# Antibody Fv variants against the putative HTH-type transcriptional regulator YybR

This site on YybR posed a problem of mixed chemistry. Hydrophobic and aromatic side chains lay among acidic ones, beside a loop with exposed backbone. A binder had to cover the greasy patches without leaving the neighbouring polar groups short of partners.

Target sequence: MNNDKKAGKCPMELAMELISRKWVIQILRDMFFRKKRFNEFKDGKSNLSNKVLSNCLKEMEENGLISRNSDENNQSIDYTLTDKGKKLNKVIYELAMFTLTTDLGNDFYDDETKIELENIFKNTLINNY

Starting Fv: VH: QVQLVQSGAEVKKPGASVKVSCKASGYGLVTLHIHWVRQAPGQGLEWMGYISFSTGITKYAQNFQDRVTMTRDTSISTAYMELSRLRSDDTAVYYCARGDMLSENFIAMLYWGQGTTVTVSS VL: DIVMSQSPSSLSASVGDRVTITCKSSQSLLKSRINKNFLAWYQQKPGKSPKLLIYWADGLESGVPDRFSGSGSGTDFTLTISSLQPEDFATYYCQQFYSLYTFGQGTKLEIK

The predicted pose of the binder on its target:
């Protein structure tokens, strides 16, 4: 362990060092929603290249947020949340609720869709954890 | 891999009902909308409705609202479309298609089933 | 209900040609605050399921050749194939997703 603990570094700054890279939060969300394969994380992300995704997953693993798992023949690779990564469930939930409860969501979603999304995020990130 | 596999072809008489199944496999099932789209011979695509896989909430196109019922069974990852009081002009290929509410393009129907031919004739 | 109209209903063209297909909606598909048009384009080859080409009017789906492009805003939209290839023989559909879902009637592209 690095022994340079620093007084004066805000807990938010420490968290942001782990999660502020583009795609990290979206990939964590996907894992809470049971995605685990490389190509699954690419789905629905138009500007996410293989190189960027590979680097992102490597950094997330190095930061202890996810684990990379191989089968016995190295033919299948899964990515799963660690116990540390799982502690970000409420962060992801509150980001979604910010969109759904402000005028930002009003431009995208009708009221029925908002309720559907609220239930999905609550059940996946809160009620099942 | 993401797949939608539909039930086999059906031949029905006018006045009957047909129930087509669509089995989803792969990831992200909880956030899916399963759409049903039909195509009569030589005609264009006609959206019939969707069902939310997680909640069972449905939206139907106006033309079908009093004849269509969409259901799903989450335990076997399968959606169903039932069309009642069939007429000869309901003869078509019926497709299921997948939208994902979490995708950047969640409104788009990215993955499609192979289609189910329904023939309505006396 | 939003009505989608495509033109032409069919066309013939040669390999290498530039092809344009238009789509008009009965109301604007633009949400101006987010600057997004709620329109998609699909390709369907005979006997096959439709395939997504373009979403949000101009966003190219992964794996779609870059000779395909979408443009337009509001009520008027265009799909362009910059250099027609033999495999582009198909019917093309626009589809609105601003309020529920509606397809255009389709444009059949035949290659000479």
């Amino acid at each position: 362990m690095n022994n340079d603990k620093k007084a004066g570094k805000c807990p938010m700054e420490l968290a942001m060092e782990l999660i502020s890279r583009k795609w990290v939060i979206q990939i964590l969300r996907d894992m809470f929603f049971r995605k685990k394969r490389f190509n699954e994380f690419k789905d629905g992300k138009s500007n996410l290249s293989n190189k960027v995704l590979s680097n992102c997953l490597k950094e997330m693993e190095e930061n202890g947020l996810i684990s990379r798992n191989s089968d016995e023949n190295n033919q299948s690779i899964d990515y799963t949340l660690t116990d540390k990564g799982k502690k970000l469930n409420k962060v992801i939930y509150e980001l979604a609720m910010f969109t759904l409860t402000t005028d930002l969501g009003n431009d995208f979603y009708d009221d029925e869709t908002k309720i559907e999304l609220e239930n999905i995020f609550k059940n996946t990130l809160i009620n099942n954890y | 891999q993401v797949q939608l596999v539909q039930s086999g072809a059906e031949v029905k008489k006018p006045g009957a009902s047909v129930k087509v199944s669509c089995k989803a496999s792969g990831y992200g099932l909880v956030t899916l909308h399963i759409h049903w789209v039909r195509q009569a011979p030589g005609q264009g695509l006609e959206w019939m409705g969707y069902i939310s896989f997680s909640t069972g909430i449905t939206k139907y196109a106006q033309n079908f609202q009093d004849r269509v019922t969409m259901t799903r069974d989450t335990s076997i990852s399968t959606a169903y479309m039932e069309l009642s009081r069939l007429r000869s002009d309901d003869t078509a290929v019926y497709y299921c298609a997948r939208g994902d509410m979490l995708s950047e393009n969640f409104i788009a129907m990215l993955y499609w089933g192979q289609g189910t031919t329904v023939t309505v004739s006396s | 209900d939003i009505v989608m109209s495509q033109s032409p209903s069919s066309l013939s063209a040669s390999v290498g040609d530039r092809v344009t297909i238009t789509c008009k909606s009965s109301q604007s598909l633009l949400k101006s605050r987010i600057n997004k048009n709620f329109l998609a384009w699909y390709q369907q080859k005979p006997g096959k399921s439709p395939k997504l080409l373009i979403y949000w009017a101009d966003g190219l789906e992964s794996g779609v050749p870059d000779r395909f492009s979408g443009s337009g805003s509001g009520t008027d939209f265009t799909l362009t194939i910059s250099s027609l290839q033999p495999e582009d023989f198909a019917t093309y559909y626009c589809q609105q997703f601003y309020s529920l879902y509606t397809f255009g009637q389709g444009t059949k592209l035949e290659i000479k």

Every structure and binding outcome here came from prediction, not measurement. Binder residues are marked heavy or light, and all others belong to the target. Numbering runs sequentially along each chain, not by an antibody scheme. Each round edited the best design so far, called the baseline, and edits were carried forward only where stated.

1. Heavy H33L and heavy E104P were made together. Heavy H33 in CDR-H1 had hydrogen-bonded to target E116, and heavy E104 in CDR-H3 to target G44 and S46. The predicted outcome was a loss of binding. The leucine had no steady contact, the proline only rested against G44, and the pose shifted. The lost hydrogen bonds were a likely cause, though this round could not apportion blame.

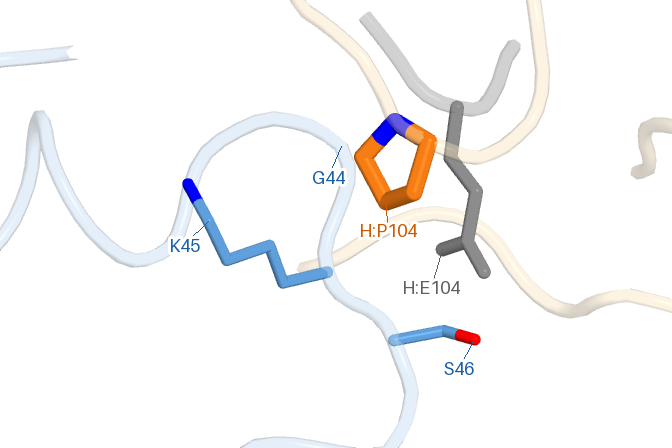
Heavy E104P is shown with the old side chain in gray, the new one in orange, and target G44, K45 and S46 in blue. Throughout, dashed lines are the polar contacts of just the one model drawn; a bond that most other predictions lack is treated as absent in the text.

2. Heavy L110D replaced a CDR-H3 leucine that had grazed target D43. The edit strengthened the modelled interaction and entered the baseline. The aspartate made no steady target contact, and heavy Y111 lost its hydrogen bond to D43, so the contacts did not explain the gain.

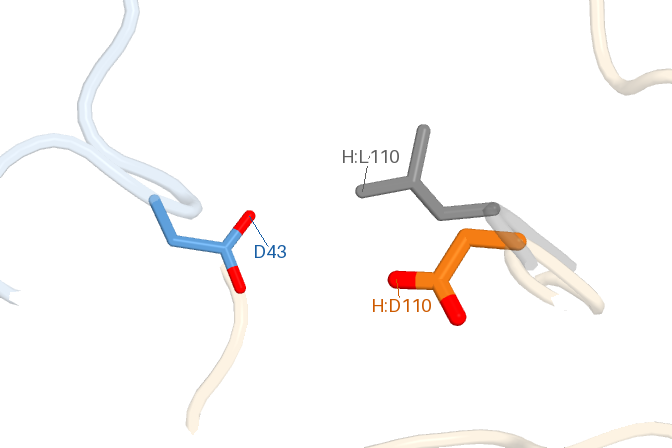
Heavy L110D is shown with target D43.

3. Heavy F106W enlarged a CDR-H3 ring that had lain against target F108 and Y109. The binder's predicted grip stayed as it was. Tryptophan met the same two residues, so its extra surface apparently added little.

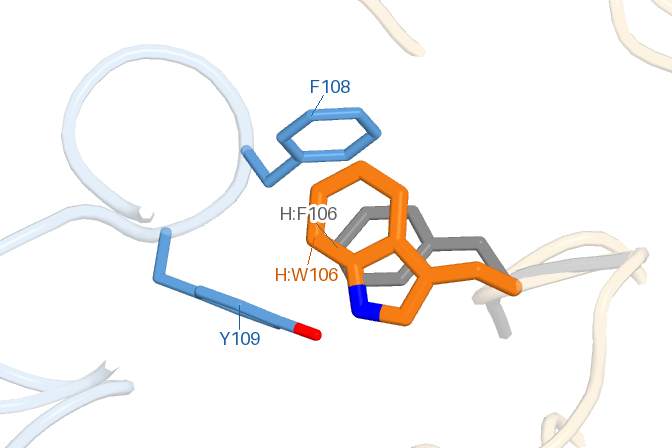
Heavy F106W is shown with target F108 and Y109.

4. Heavy I57Y changed a CDR-H2 residue that had just reached target E112. The variant was expected to bind about as avidly as the baseline. Tyrosine packed more fully against E112, but covering a charged side chain probably earned little.

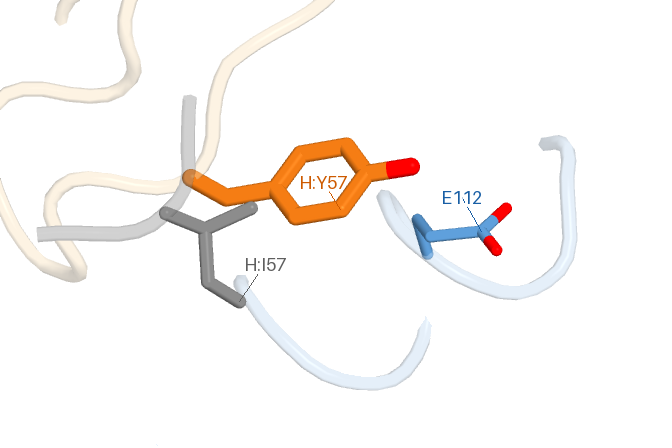
Heavy I57Y is shown with target E112.

5. Heavy S54R and heavy R98T replaced a CDR-H2 serine lying against target I120 and a CDR-H3 arginine salt-bridged to target D43. The pair neither helped nor hurt computed binding. Heavy R54 still met I120, while heavy T98 had no lasting contact. The pose shifted, and new contacts, including a salt bridge from heavy D100 to target K35, may have offset the lost bridge.

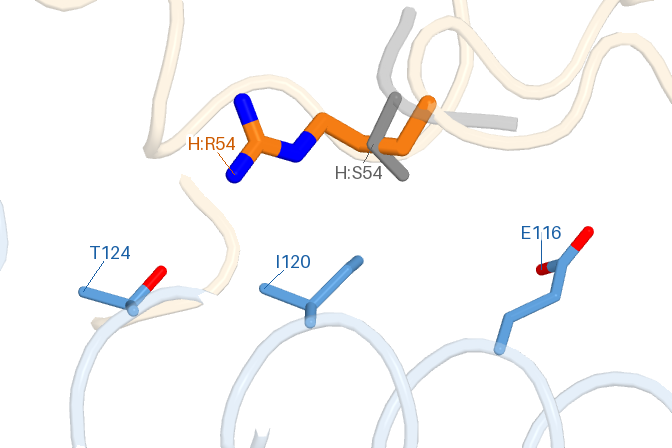
Heavy S54R is shown with target E116, I120 and T124.

6. Heavy H33A replaced the histidine that had hydrogen-bonded to target E116. The variant was predicted to bind worse. Alanine made no steady contact and nothing else changed, suggesting that the histidine's bond to the carboxylate mattered, in keeping with round 1.

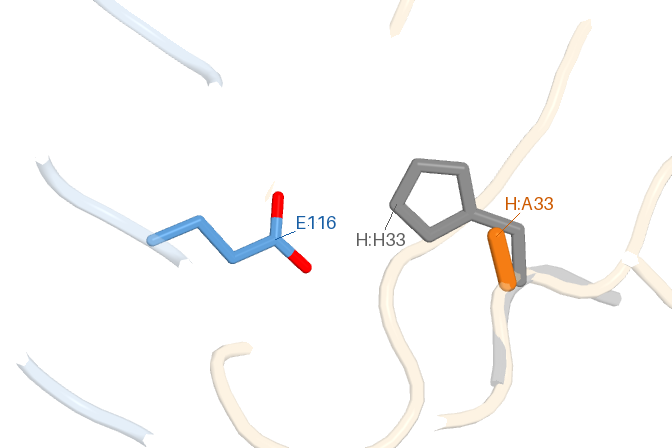
Heavy H33A is shown with target E116.

7. Heavy S54A and heavy E104S changed the serine beside target I120 and the glutamate bonded to target G44 and S46. The outcome was no real change in predicted binding. Alanine still touched I120, and heavy S104 kept the backbone-to-backbone bond with G44 and the bonds to S46. Holding this loop apparently did not require a negative charge.

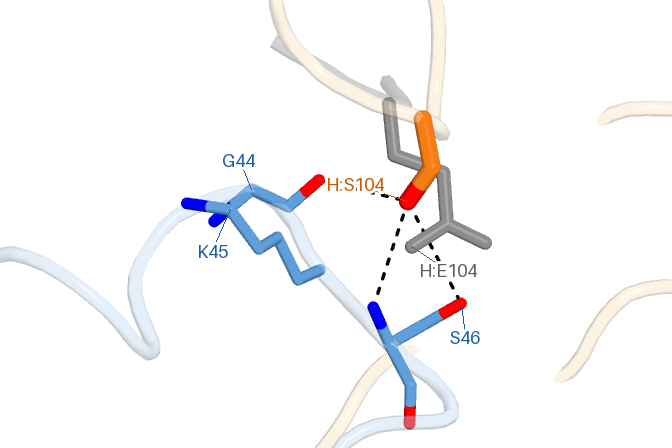
Heavy E104S is shown with target G44, K45 and S46.

8. Heavy V30W replaced a CDR-H1 valine that had leaned on target F33. The edit left the modelled strength of the interaction essentially alone. Tryptophan skimmed F33, R34, I120 and T124, perhaps trading one snug contact for several glancing ones.

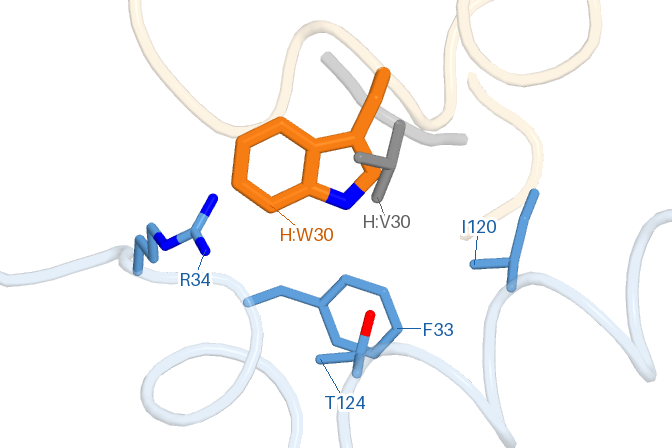
Heavy V30W is shown with target F33, R34, I120 and T124.

9. Heavy R98S altered the arginine paired with target D43. The predicted grip was thereby loosened. Serine had no steady contact, and gains elsewhere, including a restored bond from heavy Y111 to D43, did not compensate. The salt bridge probably mattered in this pose, whereas its loss in round 5 had come with a second edit and a rearranged interface.

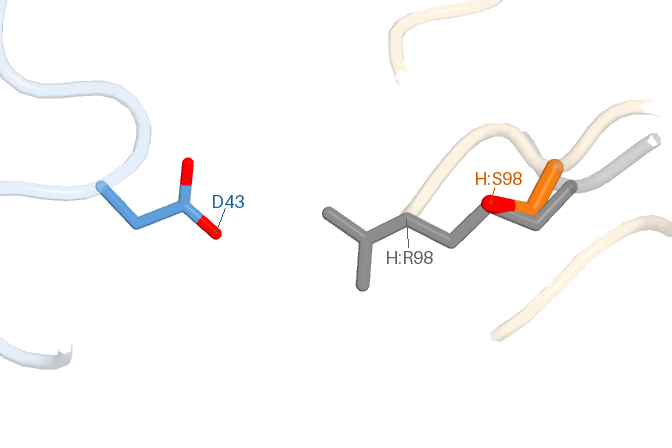
Heavy R98S is shown with target D43.

10. Heavy G28P and light I34M changed a CDR-H1 glycine that had brushed target F33 and a CDR-L1 isoleucine packed against target F108. The variant was expected to match the baseline in binding. Proline lay against target R34 and methionine kept the F108 contact, so both seemed to be accommodated without net benefit.

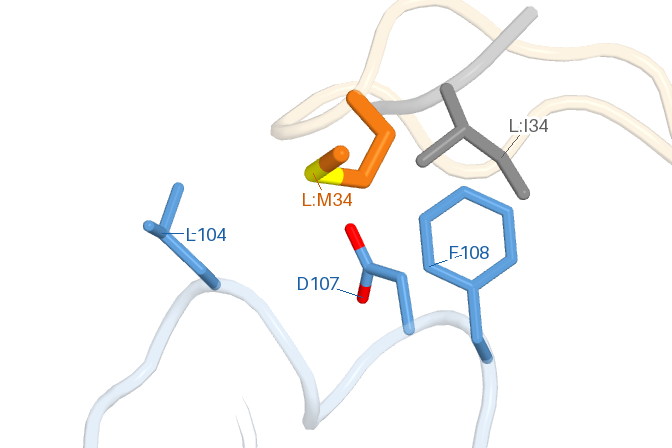
Light I34M is shown with target L104, D107 and F108.

11. Heavy E104P, this time alone, replaced the glutamate hydrogen-bonded to target G44 and S46. It hurt computed binding. The bonds disappeared, leaving only a faint touch on G44. Proline lacks a backbone NH and restricts loop shape, which could explain why it differed from the serine of round 7.

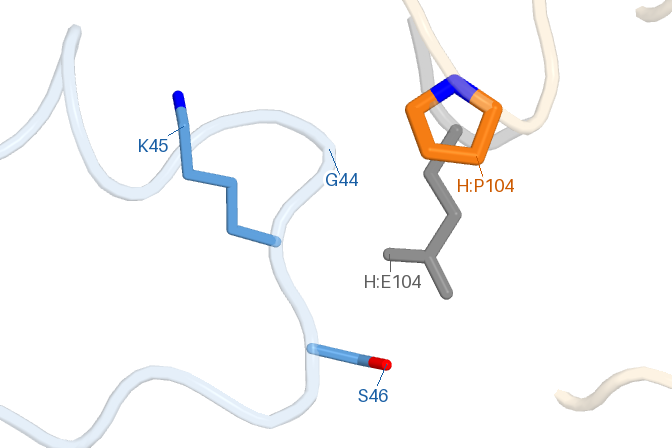
Heavy E104P is shown with target G44, K45 and S46.

12. Heavy Y27N was combined with heavy F106V. The CDR-H1 tyrosine had packed against target K35 and E40 and hydrogen-bonded to D43, while the phenylalanine had met F108 and Y109. The variant was predicted to bind about equally well. Asparagine bonded to E40 through both backbone and side chain, and valine had no steady contact. The new bonds may have balanced the lost contacts, or neither ring contributed much.

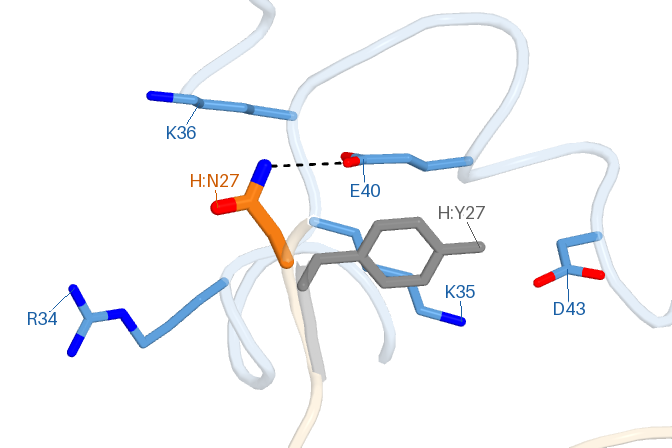
Heavy Y27N is shown with target R34, K35, K36, E40 and D43.

13. Light F38Y added a hydroxyl to a CDR-L1 ring in marginal contact with target F108. The computed outcome was no real change in binding. Tyrosine hydrogen-bonded to the F108 backbone, and light R33 gained contact with target D103. The new bond perhaps only repaid the cost of displacing water.

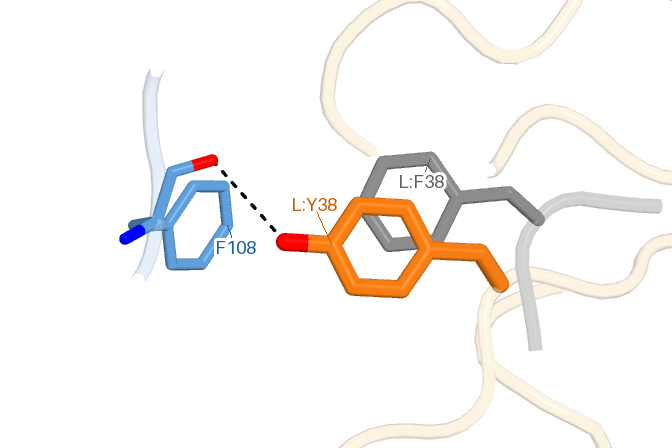
Light F38Y is shown with target F108.

14. Heavy S52G removed a CDR-H2 side chain that had hydrogen-bonded to target E116. The edit strengthened the predicted interaction and joined the baseline. Glycine scarcely reached E116, but heavy T55 now bonded to it, heavy I57 settled against target E112, and heavy V30 moved from target F33 to I120. The extra room or flexibility may have let the loop seat better.

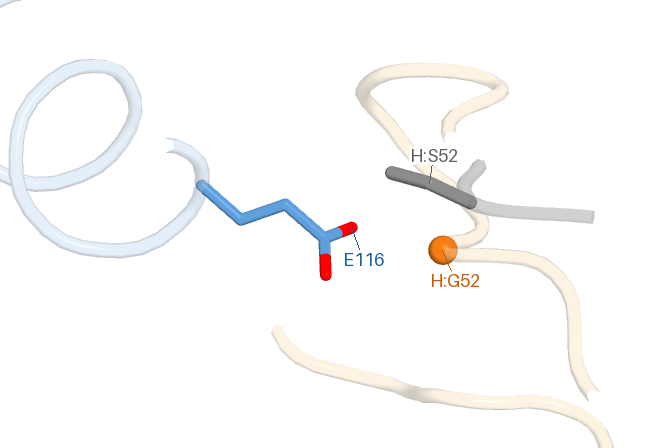
Heavy S52G is shown with target E116.

15. Heavy L102W altered a CDR-H3 leucine nestled among target R29, F33 and F121. The modelled grip was greatly loosened. Tryptophan met the same residues and heavy V30 regained F33, but heavy T31 lost F33, heavy M101 lost T113 and light R33 lost D103. The double ring was probably too bulky to fit without disturbing the wider interface.

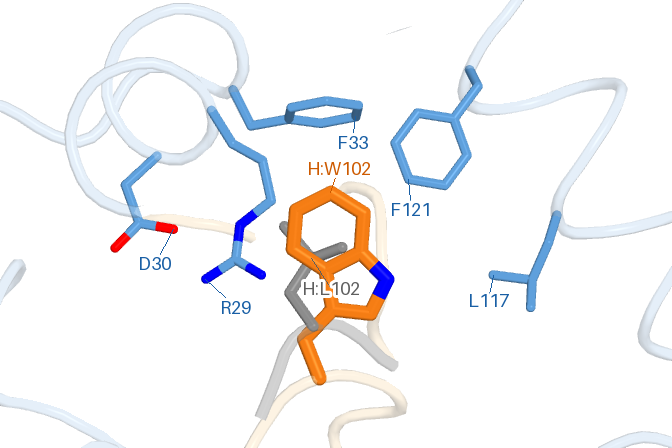
Heavy L102W is shown with target R29, D30, F33, L117 and F121.

16. Heavy S103L and heavy F106P changed two CDR-H3 residues, a serine that had grazed target G44 and a phenylalanine then resting on Y109. The variant was expected to bind less avidly than the baseline. Leucine packed against D43 and G44, proline made no steady contact, and packing on E112 and T113 was lost elsewhere. Since valine at heavy 106 had been tolerated in round 12, proline's rigidity or leucine's bulk seemed likelier causes than the missing ring, but neither edit was isolated.

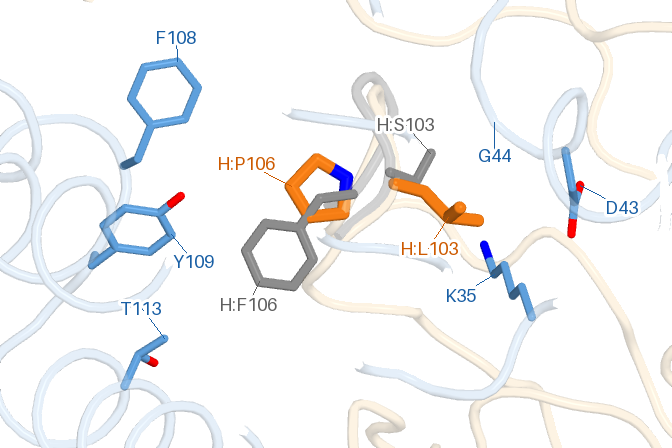
Heavy S103L and heavy F106P are shown with target K35, D43, G44, F108, Y109 and T113.

17. Heavy T55L and heavy L102F replaced the CDR-H2 threonine bonded to target E116 and the leucine among target R29, F33 and F121. The pair helped computed binding, and both edits were kept. Heavy L55 packed against E116 and N119, and heavy F102 retained the leucine's partners. Heavy V30 gained contact with F33, and heavy S54 with I120. A single ring may have filled a space too tight for tryptophan, but the gain could have come from either edit or both.

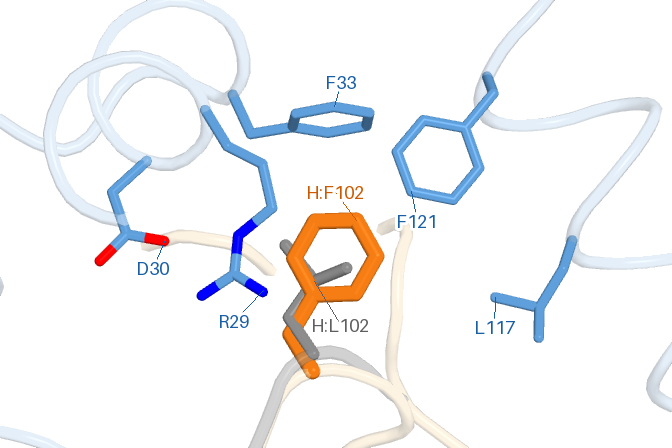
Heavy L102F is shown with target R29, D30, F33, L117 and F121.

The best design overall came from round 17 and carried heavy S52G, T55L, L102F and L110D. It was predicted to bind far better than the start, with a confidently modelled interface.

Final Fv: VH: QVQLVQSGAEVKKPGASVKVSCKASGYGLVTLHIHWVRQAPGQGLEWMGYIGFSLGITKYAQNFQDRVTMTRDTSISTAYMELSRLRSDDTAVYYCARGDMFSENFIAMDYWGQGTTVTVSS VL: DIVMSQSPSSLSASVGDRVTITCKSSQSLLKSRINKNFLAWYQQKPGKSPKLLIYWADGLESGVPDRFSGSGSGTDFTLTISSLQPEDFATYYCQQFYSLYTFGQGTKLEIK

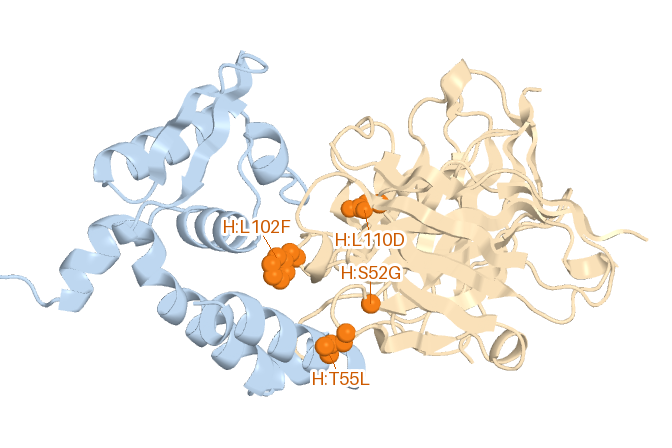
The whole final complex is shown with the target in pale blue, the binder in pale orange, and the side chains that differ from the start as orange spheres.

The predictions favored a hydrophobic side chain of moderate size at heavy 102, facing target R29, F33 and F121. Phenylalanine there, together with leucine at heavy 55, ranked best. Around it they favored histidine at heavy 33 to bond with target E116, arginine at heavy 98 to pair with target D43, and a residue at heavy 104, such as glutamate or serine, able to bond with target G44 and S46. Glycine at heavy 52 and aspartate at heavy 110 were also preferred, the latter despite ending up near the like charge of D43.

In the final model, heavy K59 and light R33 supplied positive charges for target E112, D103 and D107, while heavy F106, light I34 and light W56 covered target F108. Larger aromatics at heavy 30, 57 and 106 brought no predicted benefit. The predictions argued against proline at heavy 104, the pairing of heavy L103 with heavy P106, uncompensated loss of the polar contacts at heavy 33 or 98, and above all tryptophan at heavy 102.